# Reading the interface of a minibinder against a PadR regulator

The target is a bacterial transcription regulator PadR N-terminal domain-containing protein.

Target sequence: MTTGQIAREIHLAFWKVHILHHAEERPIYGQWLLEELRRHGFHVSPGTLYPLLARMSADGWLRAASRSKAPASPKARREFVLTARGARALTELRQQVDELHREVVREAKTKR

Starting minibinder: MSEEDITEEEIKETLEKIAELFARLEREGGGEKTIREYAEGMREMLRFMSKNPKKASEVLERAEKQ

Computed backbone of the complex, before any changes:
């Protein structure tokens, strides 16, 4: 794997976590998320982000919850909300982060 | 022993293993096992980056420029 491919996969993983986190609070959409990721220093393009959202929806982590019943605005079609499955994934991720935090503190003290 | 001077090659190799995991999980789709493996991979990635925060960020940023 090239360094560029490595960076891409790592960044996609971070982006998935950010997407799940924000979808818990409110519906999300691509333009806002592009700005949010860029604010954190990631170089992300619409050509990468929109397919990622579609894949997360196809995998059942998100679902389109925008007003597809009332398509008054094309941008409304692209809103996504967290599913129950996505919420379980977010819970698992948070548990692993908490476990890591405890391990890092413990390892610093015991020097194993 | 402090390993703050880990080489770029070692950083790349570790990140590559994690990236390969994420790529495999992407291909396999979204089963319950996939959720757990994804969370474990994120933990491993964060553990590695927390030990080497500046170097890991530099490697990833440089790769984006290429």
């Amino acid at each position: 794997m090239t360094t560029g491919q490595i960076a891409r996969e790592i960044h996609l993983a971070f982006w998935k976590v950010h997407i799940l986190h924000h979808a818990e609070e409110r519906p999300i959409y691509g333009q806002w998320l592009l700005e949010e990721l860029r604010r954190h220093g990631f170089h992300v393009s619409p050509g990468t982000l929109y397919p990622l959202l579609a894949r997360m929806s196809a995998d059942g982590w998100l679902r389109a919850a925008s007003r597809s019943k009332a398509p008054a605005s094309p941008k409304a079609r692209r809103e996504f909300v967290l599913t129950a499955r996505g919420a379980r994934a977010l819970t698992e991720l948070r548990q692993q982060v908490d476990e890591l935090h405890r391990e890092v503190v413990r390892e610093a003290k015991t020097k194993r | 022993m402090s390993e703050e001077d880990i080489t770029e090659e070692e950083i790349k190799e570790t990140l590559e293993k994690i990236a390969e995991l994420f790529a495999r999980l992407e291909r396999e789709g979204g089963g319950e096992k996939t959720i757990r493996e994804y969370a474990e991979g994120m933990r491993e990635m964060l553990r590695f980056m927390s030990k080497n925060p500046k170097k890991a960020s530099e490697v990833l940023e440089r790769a984006e420029k290429q």

All structures and binding effects described here are computed predictions, and none was measured.

## 1. Lys12→Ile

The mutation Lys12→Ile, in the binder's first helix, came out far ahead of the starting design in the prediction and became the current lead. Lysine had formed a hydrogen bond with the target's Thr3 and rested against its Ile6. Isoleucine gave up both interactions and lay against Thr3 instead, while the binder's terminal Gln66 gained a hydrogen bond to that threonine.

Threonine offers both a methyl and a hydroxyl group, so it may be well served by a compact nonpolar neighbor and a separate polar partner. The two changes appeared together, and their contributions could not be separated.

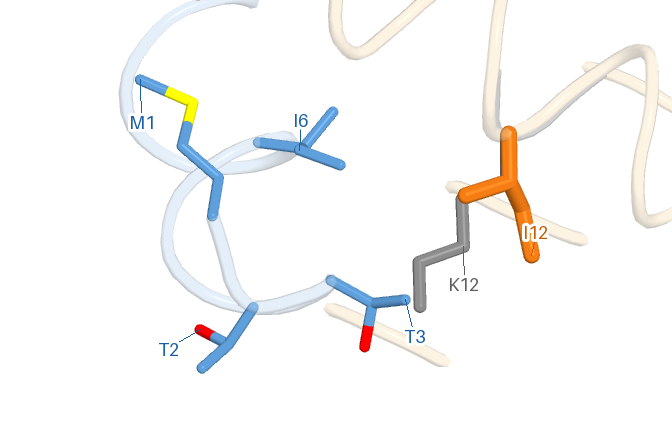
Lys12→Ile is shown with the old side chain in gray, the new one in orange, and target residues Met1, Thr2, Thr3 and Ile6 in blue. In every panel, a dashed line is a polar contact in that particular model; only those that persist from model to model count as bonds in the text.

## 2. Leu46→Met

Leu46→Met, in the second helix, ranked about level with the current lead and was not kept. Leucine had touched the target's Phe14 and Leu100. Methionine stayed against Leu100 but exchanged Phe14 for Val97, which suggests a roughly even trade within the same hydrophobic patch.

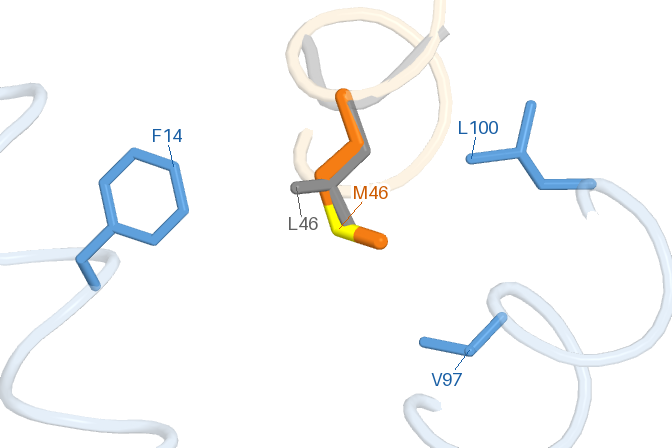
Leu46→Met is shown beside target residues Phe14, Val97 and Leu100.

## 3. Glu20→Lys

Reversing a charge in the first helix with Glu20→Lys made little difference to the calculation, so glutamate stayed. Both side chains leaned on the target's Met1. Each has a hydrocarbon stretch leading to its charged tip, and that shared feature probably mattered more to this contact than the sign of the charge.

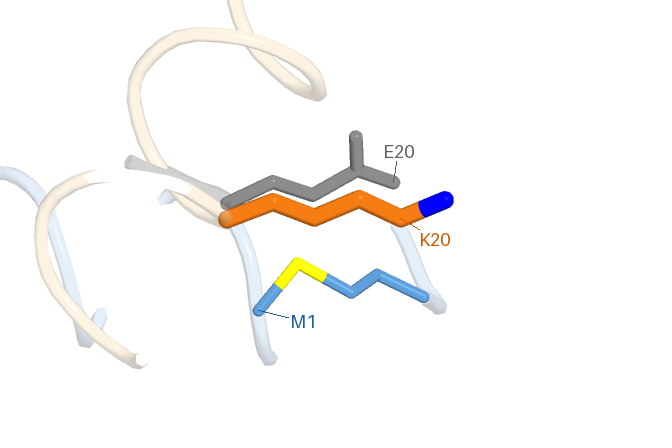
Glu20→Lys is shown next to the target's Met1.

## 4. Glu40→Met

The second-helix mutant Glu40→Met was neither favored nor disfavored, and the current lead stood. Glutamate had only grazed the target's Gln96, whereas methionine settled against it. Elsewhere, binder Ala23 lost contact with target Glu9. The gain and loss may have canceled, or covering a polar glutamine may simply have been worth little.

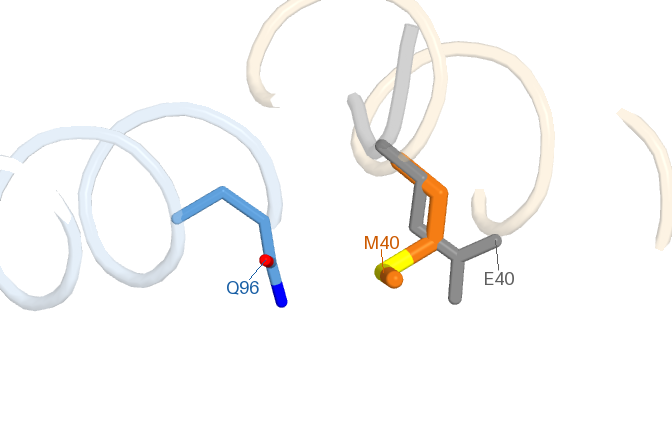
Glu40→Met is drawn with the target's Gln96.

## 5. Tyr38→Leu

Tyr38→Leu, also in the second helix, gave a far poorer predicted binder and was discarded. Tyrosine had nestled among the target's Ala13, Lys16, Trp61 and Leu93, with a hydrogen bond to the backbone of Ala13. The mutant could not be placed reliably on the target, so its contacts are unknown. Leucine is hydrophobic but shorter and not flat, and it plausibly failed to fill the space occupied by the ring.

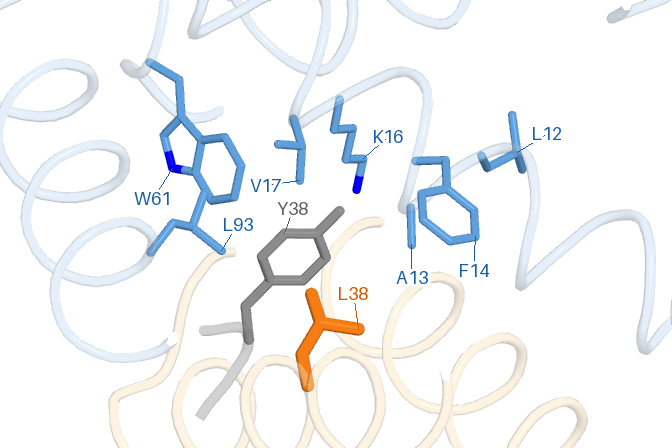
Tyr38→Leu is overlaid on the earlier pose, among target residues including Ala13, Lys16, Trp61 and Leu93.

## 6. Leu60→Trp

In the third helix, Leu60→Trp ranked worse than the current lead and was dropped. Tryptophan preserved leucine's contacts with the target's Ala7 and Ile10 and also reached His11. Farther away, however, binder Ile35 lost target Glu92. Binder Tyr38 also lost target Leu93 and switched its hydrogen bond from the target's Ala13 backbone to Lys16. The bulky ring may have won its local contact at the cost of a poorer fit along the second helix.

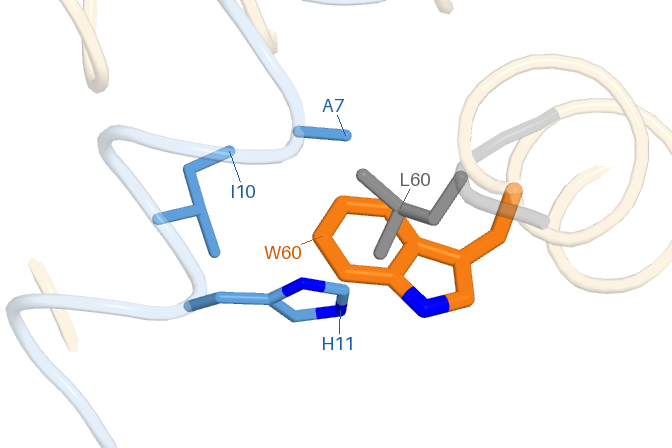
Leu60→Trp appears with target residues Ala7, Ile10 and His11.

## 7. Gly29→Tyr

The calculation strongly disfavored Gly29→Tyr, in the loop joining the first two helices, and glycine was retained. Gly29 had made only glancing contact with the target's Asp59, and the mutant yielded no dependable model of the complex. So slight a contact does not explain the loss. Glycine can adopt backbone angles that are difficult for other residues, so tyrosine may have strained the turn or crowded its surroundings.

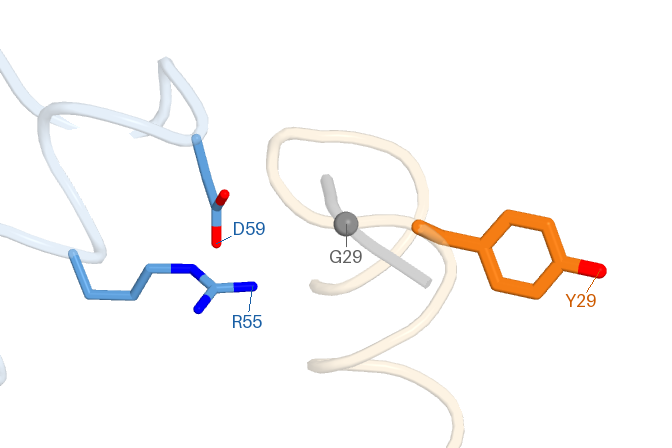
Gly29→Tyr is superimposed on the earlier pose near target residues Arg55 and Asp59.

## 8. Glu26→Asp

Shortening a first-helix side chain with Glu26→Asp left the ranking essentially unchanged, and the mutation was not adopted. Glutamate had formed salt bridges with the target's Lys16 and Arg55, and had also met Arg55 through packing and a backbone hydrogen bond. Aspartate kept only the Lys16 bridge and sat near the target's similarly charged Glu9. Binder Tyr38 lost target Leu93, and binder Gln66 lost its hydrogen bond to target Thr3.

These changes look unfavorable and do not account for the tie. Some of the lost interactions may have contributed little.

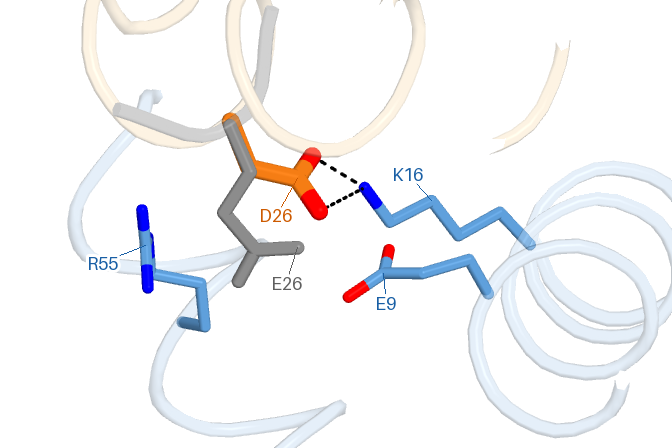
Glu26→Asp is shown with target residues Glu9, Lys16 and Arg55.

## 9. Ile18→Leu

Ile18→Leu, in the first helix, fell far behind in the prediction and was set aside. Isoleucine had rested on the target's Ile10, while the leucine mutant had no trustworthy bound arrangement. The two residues have the same atoms and differ in where they branch. That points to a requirement for shape, either against the target or within the binder's own helical bundle.

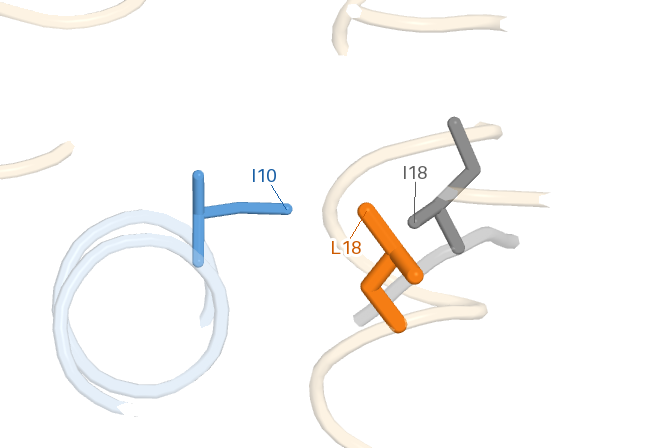
Ile18→Leu is laid over the earlier pose beside the target's Ile10.

## 10. Tyr38→Phe

Tyr38→Phe was strongly favored by the calculation and joined Lys12→Ile in the current lead. Removing the hydroxyl eliminated the hydrogen bond to the target's Ala13 backbone. The ring still lay among target Ala13, Lys16, Trp61 and Leu93, and now touched Val17 as well.

Taken with the leucine mutant, this suggests that the site suits an aromatic ring without a polar tip. A buried hydroxyl must shed its water, and the hydrogen bond it forms does not always repay that cost. Phenylalanine would avoid the penalty while retaining the broad surface that leucine lacked.

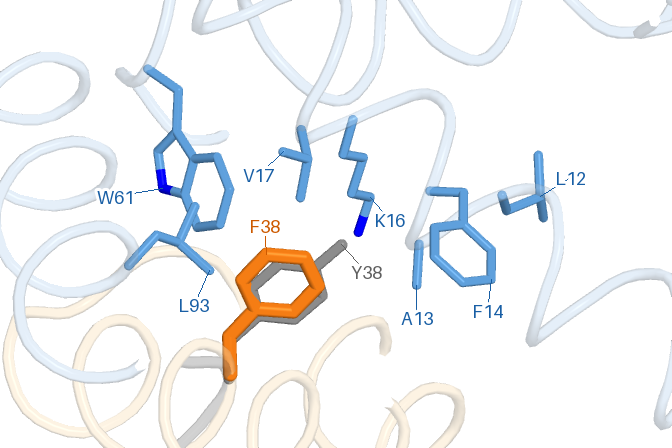
Tyr38→Phe is shown among target residues including Ala13, Lys16, Val17, Trp61 and Leu93.

## 11. Gly29→Tyr

Tried with Phe38 in place, Gly29→Tyr again ranked far worse and was not kept. The loop glycine had still only brushed the target's Asp59, and the mutant's position on the target was again uncertain. The repeat suggests a problem in the loop itself, whichever aromatic residue occupied binder position 38.

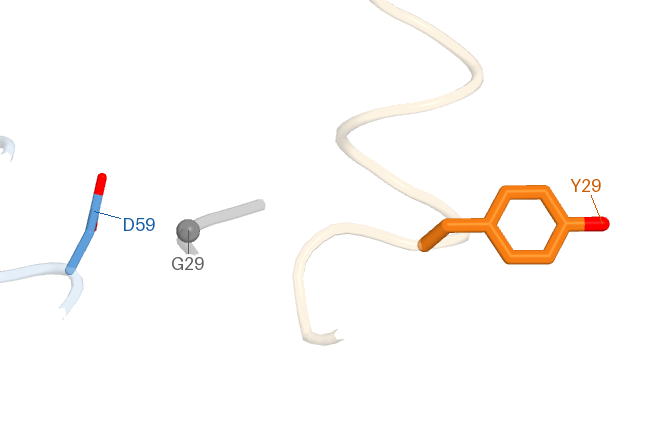
Gly29→Tyr is overlaid on the earlier pose next to the target's Asp59.

## 12. Ile35→Arg

Ile35→Arg, early in the second helix, produced a much poorer predicted binder, so isoleucine remained. It had fitted against the target's Trp61, Arg85 and Ala89, whereas no reliable complex emerged with arginine. A long, positively charged side chain was probably ill suited to this largely nonpolar contact, particularly with the positive charge of target Arg85 nearby.

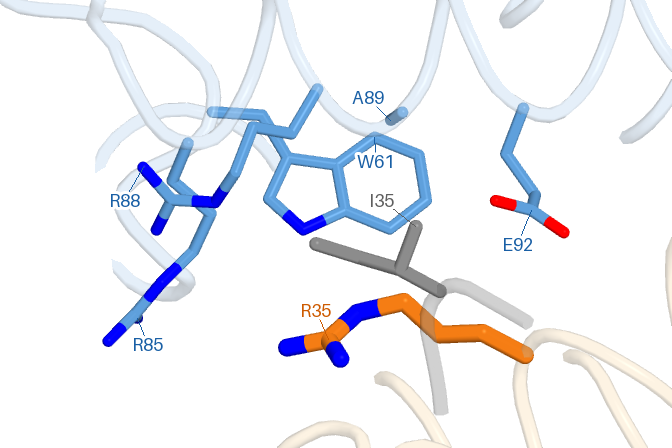
Ile35→Arg is placed on the earlier pose with target residues Trp61, Arg85, Arg88, Ala89 and Glu92.

## 13. Glu64→Ala

Near the end of the third helix, Glu64→Ala came out far behind the current lead in the prediction and was rejected. Glutamate had lain against the target's His11, and the alanine mutant could not be positioned with confidence. Alanine may have been too short to reach the histidine, or the negative charge may have mattered. The modest contact alone does not explain so large an effect.

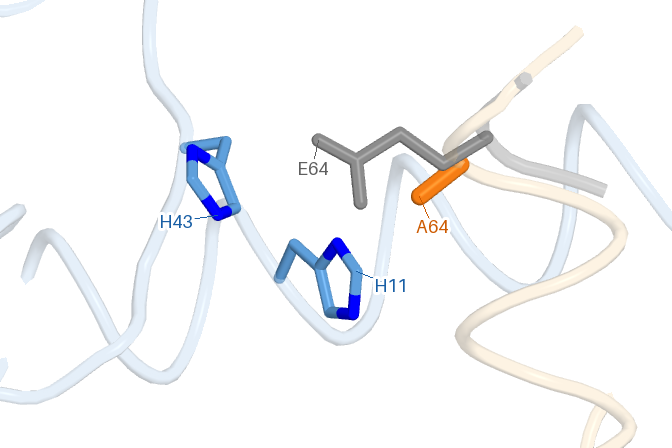
Glu64→Ala is drawn with target residues His11 and His43.

## 14. Ala19→Phe

The first-helix mutation Ala19→Phe was heavily disfavored by the calculation and went no further. Alanine's methyl group had been tucked among the target's Met1, Ile6 and Glu9. With phenylalanine, the prediction found no convincing binding mode. An interface alanine often marks a place where two helices approach closely, and a large ring here would probably have pushed them apart.

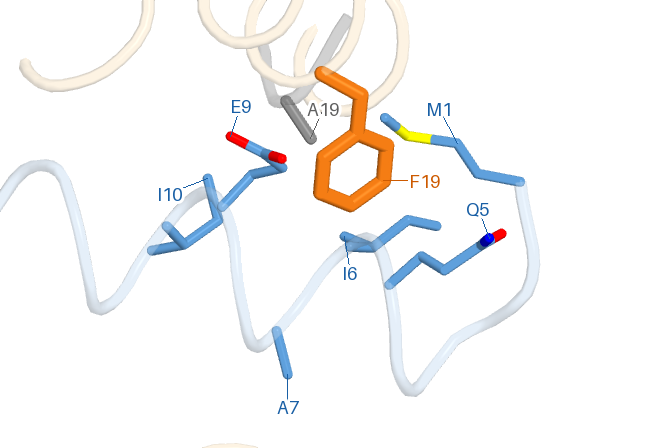
Ala19→Phe is superimposed on the earlier pose near target residues including Met1, Ile6, Glu9 and Ile10.

## 15. Glu40→Val

Glu40→Val ranked far worse, leaving the current lead unchanged. Where glutamate had skimmed the target's Gln96, valine made no consistent contact. The binder shifted on the target, and its Arg43 lost a salt bridge to target Glu99.

Methionine had been tolerated here in the preceding lead, so loss of charge is an unlikely explanation by itself. Glutamate and methionine both suit helices, whereas valine branches close to the backbone and may have unsettled the second helix.

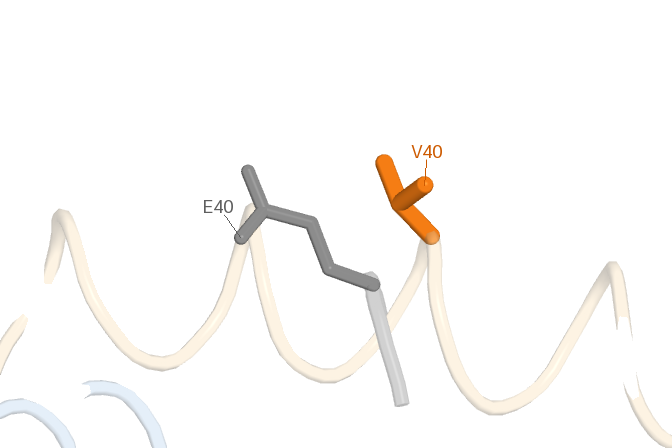
Glu40→Val is shown with the old binder laid onto the new pose and no target residue near enough to draw.

## 16. Met42→Ile

In the middle of the second helix, Met42→Ile gave a far poorer predicted binder and was not carried forward. Methionine had reached among the target's Ala13, Phe14, Val17 and Leu93, but the mutant's placement was too uncertain to assign contacts. Isoleucine has a similar volume, so the likely difficulty was its stiffer, branched shape in a space that suited a long, flexible chain.

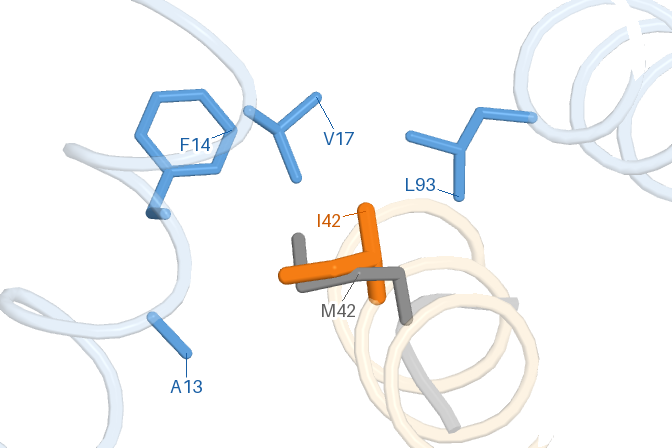
Met42→Ile appears with target residues Ala13, Phe14, Val17 and Leu93.

## 17. Ala19→Val

The prediction put Ala19→Val far behind the current lead, and alanine was kept. Its snug fit against the target's Met1, Ile6 and Glu9 gave way to a poorly defined complex. Valine adds much less bulk than phenylalanine, yet both fared badly, which suggests that this position had little room beyond a methyl group.

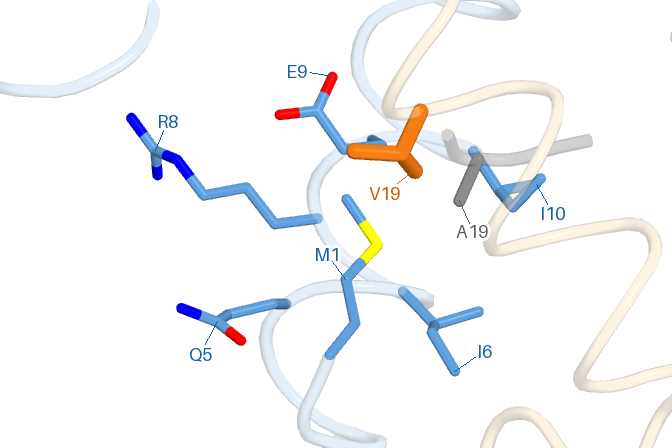
Ala19→Val is overlaid on the earlier pose among target residues including Met1, Ile6, Glu9 and Ile10.

## 18. Met42→Ala

Met42→Ala was strongly disfavored by the calculation, so methionine stayed. The mutation removed most of the side chain that had touched the target's Ala13, Phe14, Val17 and Leu93, and no credible bound structure resulted. Alanine probably left a cavity. Since it suits helices well, this result and the isoleucine mutant together point to a need for methionine's reach.

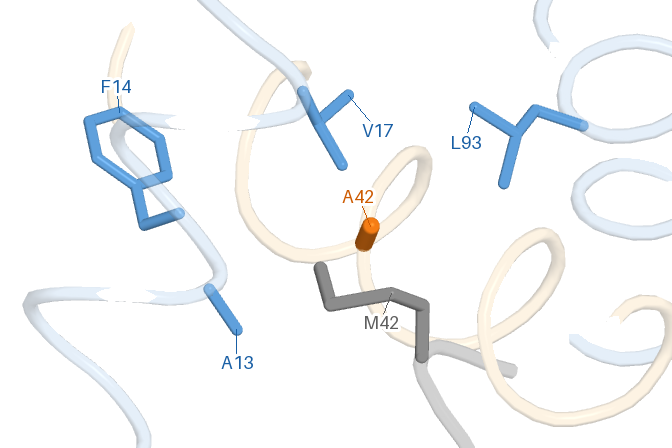
Met42→Ala is shown beside target residues Ala13, Phe14, Val17 and Leu93.

## The resulting design

The best design overall was Lys12→Ile/Tyr38→Phe, from mutant 10. It ranked far better than the starting minibinder, and its interface was predicted with confidence.

Final sequence: MSEEDITEEEIIETLEKIAELFARLEREGGGEKTIREFAEGMREMLRFMSKNPKKASEVLERAEKQ

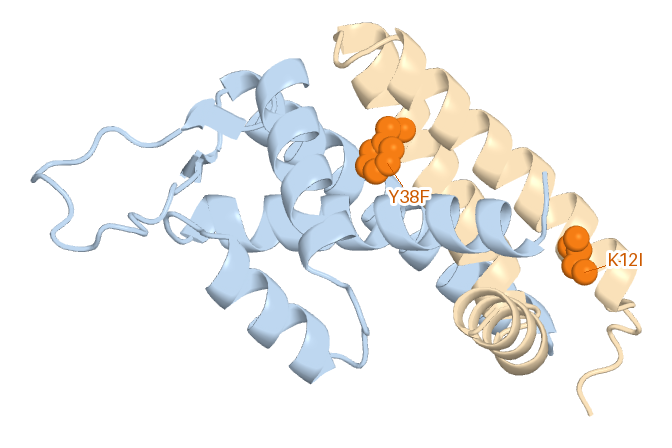
The whole final complex is shown with the target in pale blue, the binder in pale orange, and the Lys12→Ile/Tyr38→Phe side chains as orange spheres.

## What this target wants from a binder

The predictions favor a closely fitted hydrophobic center on the binder's second helix. Phenylalanine suited position 38 best, against the target's Ala13, Lys16, Val17, Trp61 and Leu93. Beside it, the calculation preferred a long, flexible methionine at 42 and a nonpolar isoleucine at 35. On the first helix, it favored isoleucine at 12 against target Thr3, isoleucine at 18 against target Ile10, and a small alanine at 19. Glycine at 29, leucine at 60 and glutamate at 64 each ranked above the one alternative tried.

Modelled salt bridges surround this center, linking binder Glu26 and Glu32 to basic target residues and binder Arg36, Arg43 and Arg47 to acidic ones. Of these, only Glu26 was varied, and it tolerated aspartate. Lysine at binder position 20 and methionine at 40 or 46 likewise made little difference.

The predictions argue against adding bulk at binder positions 19, 29 or 60, placing a positive charge at 35, removing the ring at 38, or trimming 42 or 64 to alanine. They also disfavor leucine at 18, valine at 40 and isoleucine at 42, which suggests that where a side chain branches deserves as much attention as its size and polarity.